Student: The target is the Act minimal PKS acyl carrier protein from Streptomyces: MSALTVDDLKKLLAETAGEDDSVDLAGELDTPFVDLGYDSLALLETAAVLQQRYGIALTDETVGRLGTPRELLDEVNTTPATA

The starting antibody Fv, numbered sequentially along each chain, is: VH: QVQLQQSDAELVKPGASVKISCKASGYTFTRKVMHWAKQKPEQGLEWIGYIYLNSGYTKYNEKFKGKATLTADKSSSTAYMQLNSLTSEDSAVYFCKRIPRHHWGQGTTLTVSS VL: DIQMTQSPASLSVSVGETVTITCRASENINVYLAWYQQKQGKSPQLLVYAGSKLKDGVPSRFSGSGSGTQYSLKINSLQSEDFGSYYCQHTNWDTSTFGGGTRLEIK

Folding the sequences together gives this model.
Amino acid sequence: MSALTVDDLKKLLAETAGEDDSVDLAGELDTPFVDLGYDSLALLETAAVLQQRYGIALTDETVGRLGTPRELLDEVNTTPATA
Amino acid sequence: QVQLQQSDAELVKPGASVKISCKASGYTFTRKVMHWAKQKPEQGLEWIGYIYLNSGYTKYNEKFKGKATLTADKSSSTAYMQLNSLTSEDSAVYFCKRIPRHHWGQGTTLTVSS
Amino acid sequence: DIQMTQSPASLSVSVGETVTITCRASENINVYLAWYQQKQGKSPQLLVYAGSKLKDGVPSRFSGSGSGTQYSLKINSLQSEDFGSYYCQHTNWDTSTFGGGTRLEIK
Repeated sequence: MSALTVDDLKKLLAETAGEDDSVDLAGELDTPFVDLGYDSLALLETAAVLQQRYGIALTDETVGRLGTPRELLDEVNTTPATA
Repeated sequence: QVQLQQSDAELVKPGASVKISCKASGYTFTRKVMHWAKQKPEQGLEWIGYIYLNSGYTKYNEKFKGKATLTADKSSSTAYMQLNSLTSEDSAVYFCKRIPRHHWGQGTTLTVSS
Repeated sequence: DIQMTQSPASLSVSVGETVTITCRASENINVYLAWYQQKQGKSPQLLVYAGSKLKDGVPSRFSGSGSGTQYSLKINSLQSEDFGSYYCQHTNWDTSTFGGGTRLEIK
């Protein structure tokens, strides 16, 4: 599986937490999710979609430790997919 | 651009309740969170709690549980804070602040006086 | 709850000097910290978010730094318009806490 890009993450987060045209995710990769208006439910939903679509299984514990979009993207891209 | 307009100053008697509003206007984010803070004269800021405007989900500072109740009307992008059983200790300026981008309302002065 | 200890509580300095204000958290807050300036009678205004990111339009003489439990706001070459109060704020999923504030007076 190819590595997920920032644009892939942006689309995924838009599905789970809604669109926000005023936030450029590429410029805010190191900004905490709490400062971007996300909540833990949006992150857990994103983890469920990652497993369903890409076979990437992030535990609830791992998701709970991810504080920024960069941390989430890095975790996704270093987590082995099921195959 | 986002603007936060808070309701007008209130002068109330001890024991009463008051409801302060904070209306967001401008480009609407689906992920709006409204924080509330208290500032007594010549004192610092104290966090009261927050509410997600879309879902109504709230978190409170333990100090303000029972004193403050946060609600929201997502169709009008308006957050409300009700303060109950008012005493002179509740006299302060109350601010709303929106996430993302940390936009602050102008403040609402509450004076509790007999 | 996380406690935020902000120091100093007040400071008198001259224009042109460099000022450092600190906030110490009771536990690791992972750069989930913002800095605000509040002029007398006004609402607070964001200066720095995510520990070190400068808000657009804020002068570059302001900078934030820190990690873990200790964070600082630095003002280089202080200007007369910089007087007022400064606050840090930590926010996580469950709670939010302001520091006690710093009153900056221009000598």

Tutor: Every structure and binding effect we discuss is computed, not measured.

Student: The first step combines heavy F29L and light Y49D. Heavy F29, in CDR-H1, rests against target D20 and S22; light Y49, in the framework, hydrogen-bonds to target E28 and touches T31. Will the target be bound less tightly?

Tutor: Yes, less tightly in the prediction, and no reliable pose emerges. Aspartate may be repelled by target E28, but either substitution could be responsible.

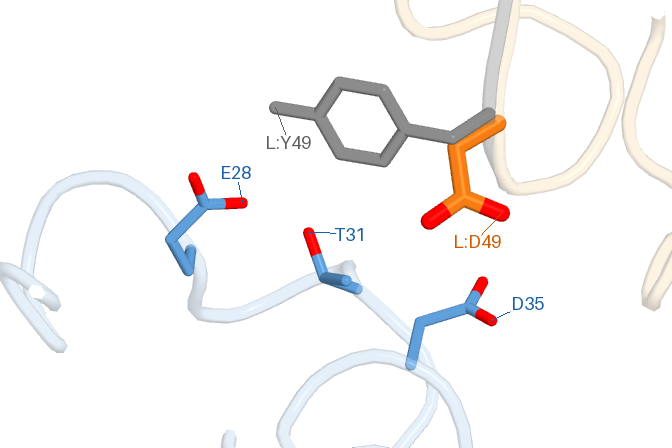
Light Y49D laid onto the parent's pose near target E28, T31 and D35, with the old side chain gray, the new one orange and target residues blue. Throughout, dashed lines are the polar contacts of just the one model drawn; some don't hold up in repeat predictions, and the text doesn't count them.

Student: Take heavy Y57I with light T91F. Heavy Y57, in CDR-H2, has no stable contact, and light T91, in CDR-L3, grazes target V34. True or false: these would favor binding.

Tutor: True, by prediction, and this becomes the parent. Light F91 packs against target V34 and D35, while heavy I57 only brushes D39 and L41. The ring plausibly covers this helical patch better than threonine, though the substitutions aren't separated.

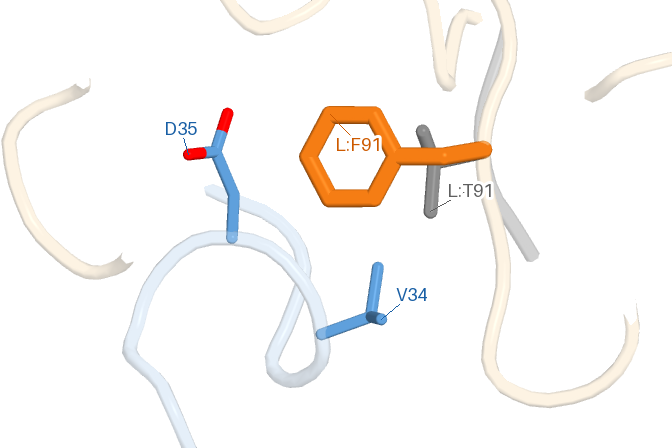
Light T91F beside target V34 and D35.

Student: Heavy T30 lightly touches target E19 and D20. Give me a call on T30K: keep, cut, or indifferent?

Tutor: Indifferent; predicted binding is about flat, so the parent stays. The lysine lies against target G18 but forms no salt bridge, which may be why its charge adds little.

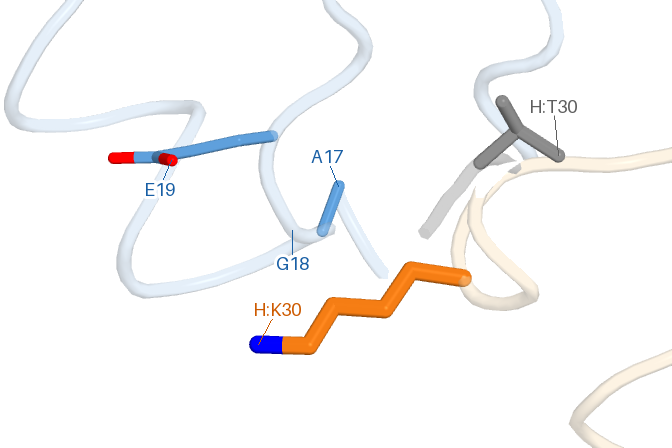
Heavy T30K near target A17, G18 and E19, with the old binder laid onto the new pose.

Student: Heavy Y52, in CDR-H2, contacts target Y38 and D39 and hydrogen-bonds to the Y38 backbone; light F91 covers V34 and D35. Will heavy Y52W with light F91I loosen binding?

Tutor: Yes, the prediction is weaker. Heavy W52 also reaches target V34 and G37 but lacks the hydrogen bond, and light I91 loses D35. Broader contact may not compensate for those losses.

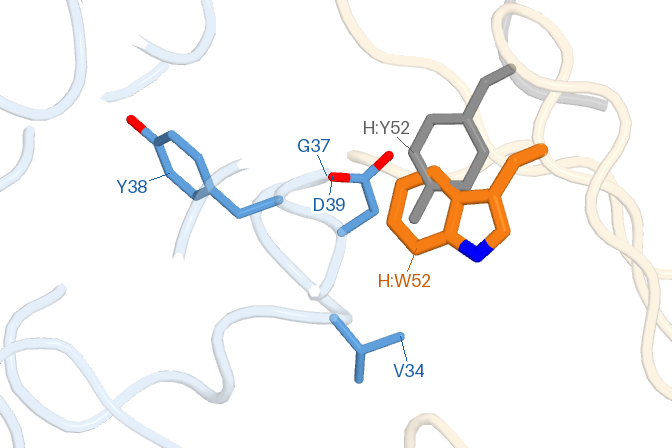
Heavy Y52W with target V34, G37, Y38 and D39.

Student: Heavy L53, in CDR-H2, has no lasting contact, whereas light F91 sits on target V34 and D35. True or false: heavy L53M with light F91T would favor binding.

Tutor: False; they are predicted to disfavor it. Heavy M53 stays off the target, and light T91 keeps only V34. Losing the ring is the likelier cause, although the methionine could matter indirectly.

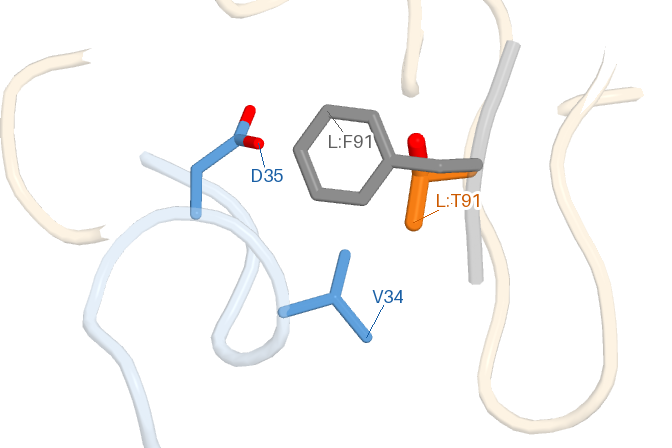
Light F91T beside target V34 and D35.

Student: What's your call on heavy I99V with light Y49N? Heavy I99, in CDR-H3, leans on target D35; light Y49 bonds to E28 and lies against E28 and T31.

Tutor: Cut; predicted binding is far worse, with no trustworthy pose. Both side chains shrink and may fall short of their partners, but I can't divide the blame.

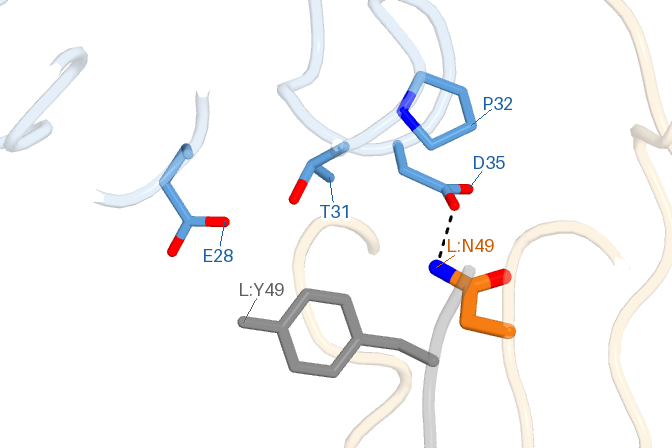
Light Y49N with target E28, T31, P32 and D35.

Student: Heavy P100 touches target V23 and L36. Light W93, in CDR-L3, spans V34, D39, S40 and L43 and hydrogen-bonds to the Y38 backbone. Will heavy P100L with light W93F weaken binding?

Tutor: Yes, greatly in the prediction, and the pose becomes uncertain. Phenylalanine lacks tryptophan's breadth and hydrogen-bond donor, while losing proline may relax CDR-H3. Either could be costly.

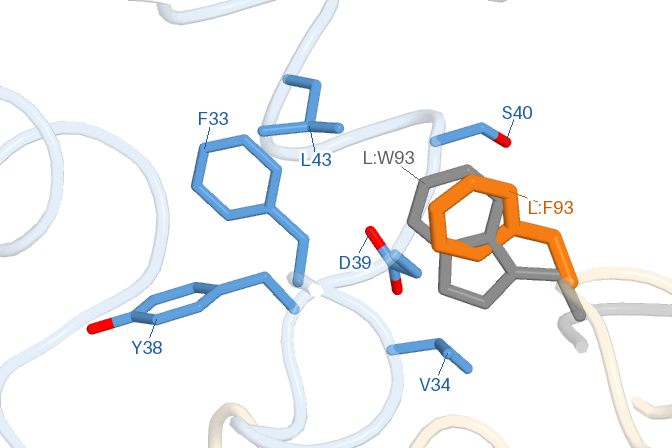
Light W93F with target F33, V34, Y38, D39, S40 and L43.

Student: Light Y49 engages target E28 and T31, and light N92 skims V34. True or false: light Y49W with N92G would favor binding.

Tutor: False; computed binding is much worse, without a dependable pose. Tryptophan cannot reproduce tyrosine's hydroxyl, and glycine may loosen CDR-L3. Every replacement of light Y49 so far has a companion substitution, so its importance remains an inference.

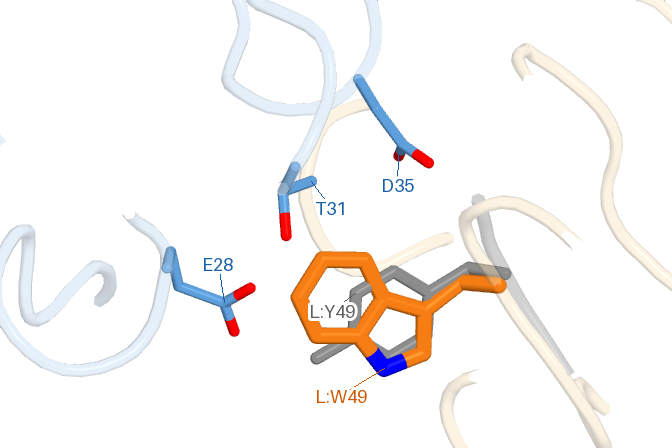
Light Y49W laid onto the parent's pose near target E28, T31 and D35.

Student: In the current parent, heavy F29 has no persistent contact. Keep, cut, or indifferent on F29S?

Tutor: Keep; predicted binding improves, giving a new parent. The serine packs against target D20 and hydrogen-bonds to it and to the E19 backbone. Heavy T28 and T30 also gain backbone bonds, to target D21 and E19 respectively. A small polar residue seems to let CDR-H1 pair with this acidic loop.

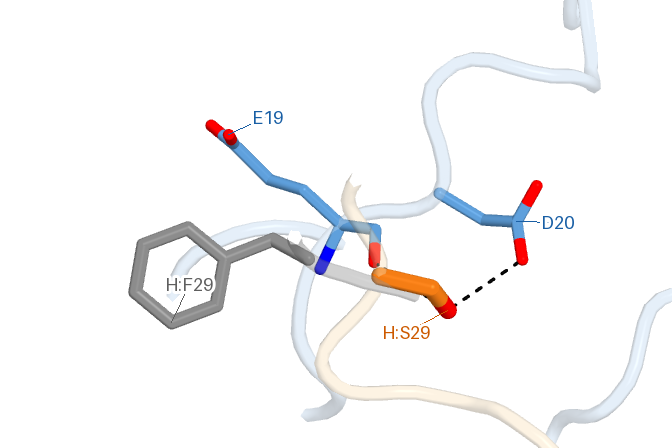
Heavy F29S beside target E19 and D20.

Student: Heavy Y52 holds the target's Y38 backbone and touches D39, while light F91 meets V34 and D35. Will heavy Y52D with light F91T mean looser binding?

Tutor: Yes, looser as modelled. Heavy D52 loses the hydrogen bond and puts a negative charge beside target D39, and light T91 again misses D35. Repulsion and reduced packing could both contribute.

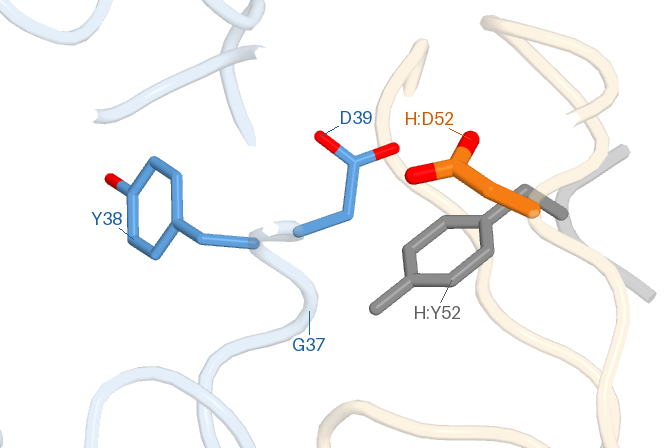
Heavy Y52D with target G37, Y38 and D39.

Student: Heavy T28 bonds through its backbone to target D21. Heavy R31 contacts A17, E19, G37 and Y38 and bonds to the G18 and L36 backbones. True or false: heavy T28Y with R31F would favor binding.

Tutor: False; expected binding drops. Heavy Y28 rests on target D21 and S22 without those backbone bonds, F31 makes no stable contact, and S29 loses its hydrogen bonds. The rings apparently cannot sustain the polar network.

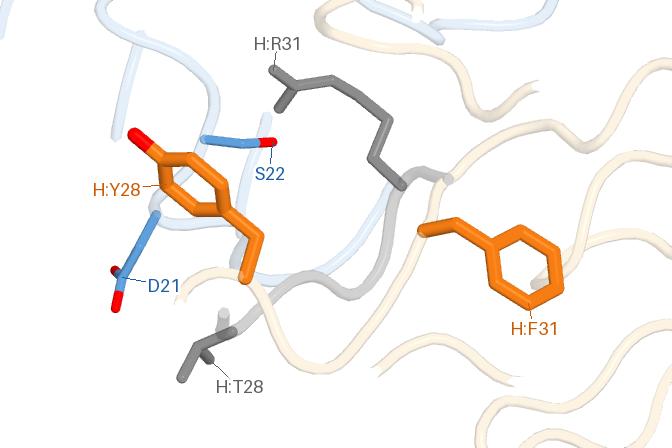
Heavy R31F and T28Y with target D21 and S22, with the old binder laid onto the new pose.

Student: And your call on heavy R31H with light A50I? Heavy R31 bridges the target's G18 and L36 backbones; light A50, in CDR-L2, just grazes T31, P32 and D35.

Tutor: Cut; modelled binding worsens. Light I50 packs against target T31 and P32, but heavy H31 loses steady contact and neighboring CDR-H1 bonds disappear. Histidine probably lacks arginine's reach, though the isoleucine may share responsibility.

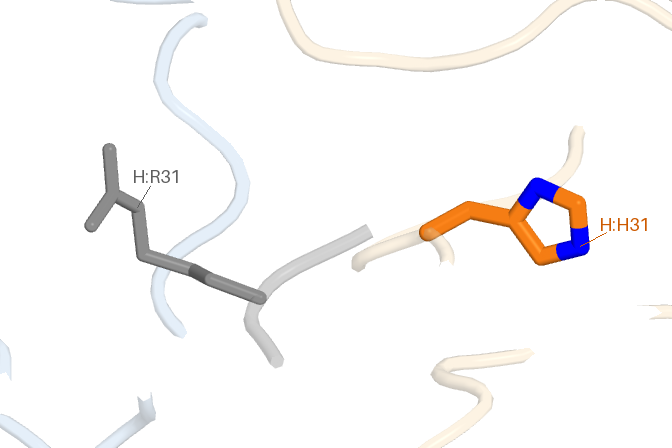
Heavy R31H, with the old binder laid onto the new pose and no target residue close enough to draw.

Student: Heavy T30 hydrogen-bonds to the target's E19 backbone, and heavy Y52 to the Y38 backbone. Will heavy T30R with Y52F bind less tightly?

Tutor: Yes, according to the prediction. Heavy R30 only brushes target E19, while F52 still contacts Y38 and D39 but cannot form the hydrogen bond. Both substitutions remove a hydroxyl, and either loss may matter.

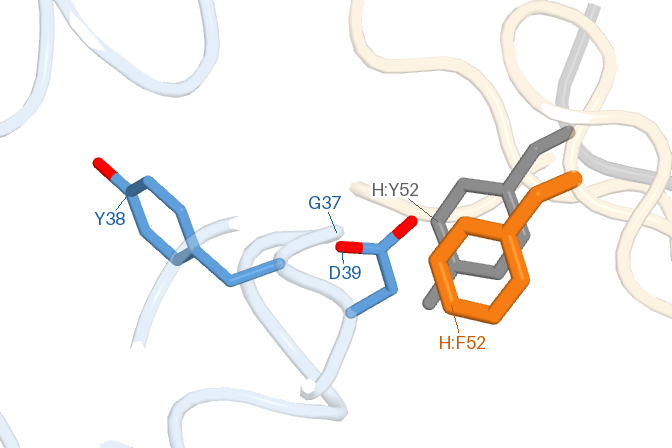
Heavy Y52F with target G37, Y38 and D39.

Student: Neither heavy K32 nor light V31, in CDR-L1, has a stable contact. True or false: heavy K32D with light V31N would favor binding.

Tutor: True in the prediction, and both join the parent. Light N31 stays off the target, and heavy D32 sits near target D20, a like charge, so their own contacts don't explain the gain. The effect may be indirect: heavy R31 adds contact with target G18 and D20 and a hydrogen bond to Y38.

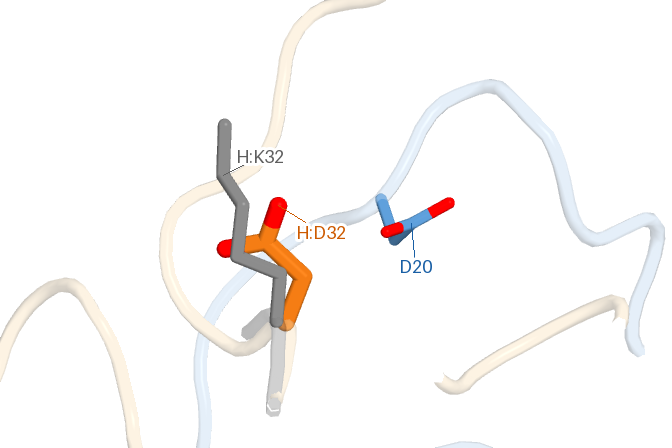
Heavy K32D near target D20.

Student: Heavy T30 bonds to the target's E19 backbone, while heavy M34 has no steady partner. Keep, cut, or indifferent on heavy T30K with M34I?

Tutor: Indifferent; computed binding is roughly level, and the parent stands. Heavy K30 retains the backbone-to-backbone bond and touches target G18, while I34 stays clear. That backbone bond may matter more than threonine's hydroxyl.

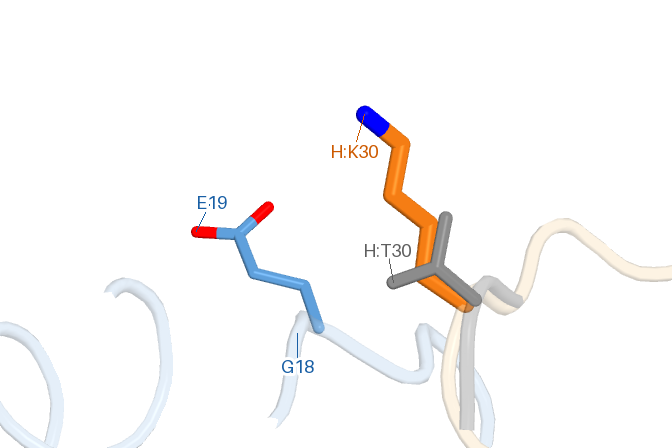
Heavy T30K beside target G18 and E19.

Student: Heavy S29 bonds to target E19 and D20, and heavy R31 to G18, L36 and Y38. Will heavy S29G with R31K reduce binding?

Tutor: Yes, predicted binding falls. Heavy G29 hardly meets the loop, and K31 lies against target A17, G18, G37 and Y38 without arginine's hydrogen bonds. Keeping the positive charge seems insufficient when these bonds are lost at both positions.

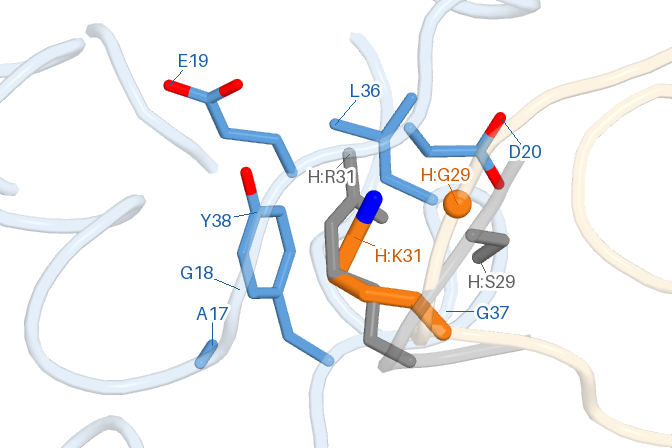
Heavy R31K and S29G with target A17, G18, E19, D20, L36, G37 and Y38.

Student: Heavy R101, in CDR-H3, touches target S22 and forms a salt bridge with E28; light A50 skims T31, P32 and D35. True or false: heavy R101Y with light A50L would favor binding.

Tutor: False; they are predicted to disfavor it strongly. Heavy Y101 contacts target V23 and hydrogen-bonds to E28, and light L50 meets P32. A neutral hydrogen bond may be a poor substitute for the salt bridge, and the leucine may add crowding.

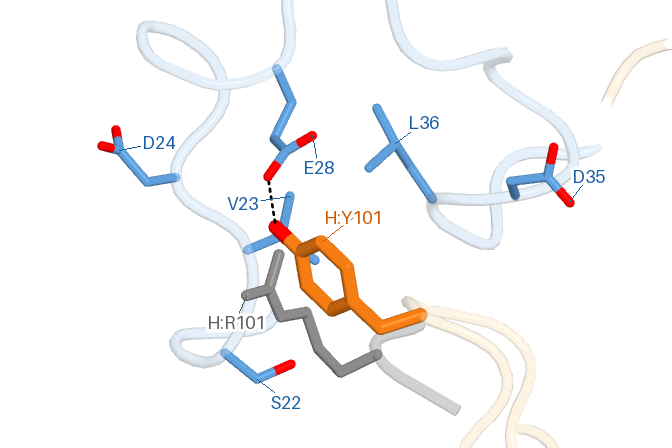
Heavy R101Y with target S22, V23, D24, E28, D35 and L36.

Student: Which design comes out best overall?

Tutor: The one carrying heavy F29S, K32D and Y57I with light V31N and T91F. Its predicted binding is far better than the start's, and its interface is modelled with confidence: VH: QVQLQQSDAELVKPGASVKISCKASGYTSTRDVMHWAKQKPEQGLEWIGYIYLNSGITKYNEKFKGKATLTADKSSSTAYMQLNSLTSEDSAVYFCKRIPRHHWGQGTTLTVSS VL: DIQMTQSPASLSVSVGETVTITCRASENINNYLAWYQQKQGKSPQLLVYAGSKLKDGVPSRFSGSGSGTQYSLKINSLQSEDFGSYYCQHFNWDTSTFGGGTRLEIK

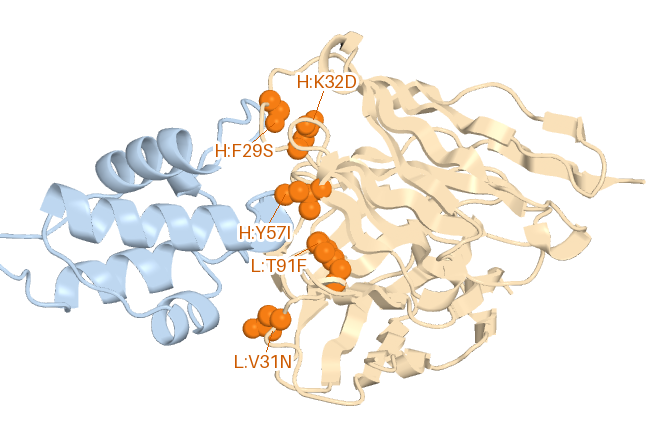
The whole final complex, with the target pale blue, the binder pale orange and side chains that differ from the start as orange spheres.

Student: What does this target want from a binder?

Tutor: Along the target's acidic G18 to S22 loop, the predictions favor well-placed hydrogen bonds: the backbones of heavy T28 and T30, serine at heavy 29, and arginine at heavy 31 reaching across to L36 and Y38. Heavy R98 and R101 supply salt bridges to target D20 and E28.

Around the target's V34 helix and the following loop, they favor phenylalanine at light 91, tryptophan at light 93 and tyrosine at heavy 52, with heavy I99, P100 and H102 and light Y32 completing the packing. Light Y49 offers its hydroxyl to target E28.

They disfavor variants that replace heavy R31, R101 or Y52, shrink light F91 or W93, replace light Y49 or enlarge light A50. Adding lysine at heavy 30 brings no clear predicted benefit, despite the acidic surface. Most of these preferences rest on paired substitutions; heavy F29S is the only predicted gain isolated to one position.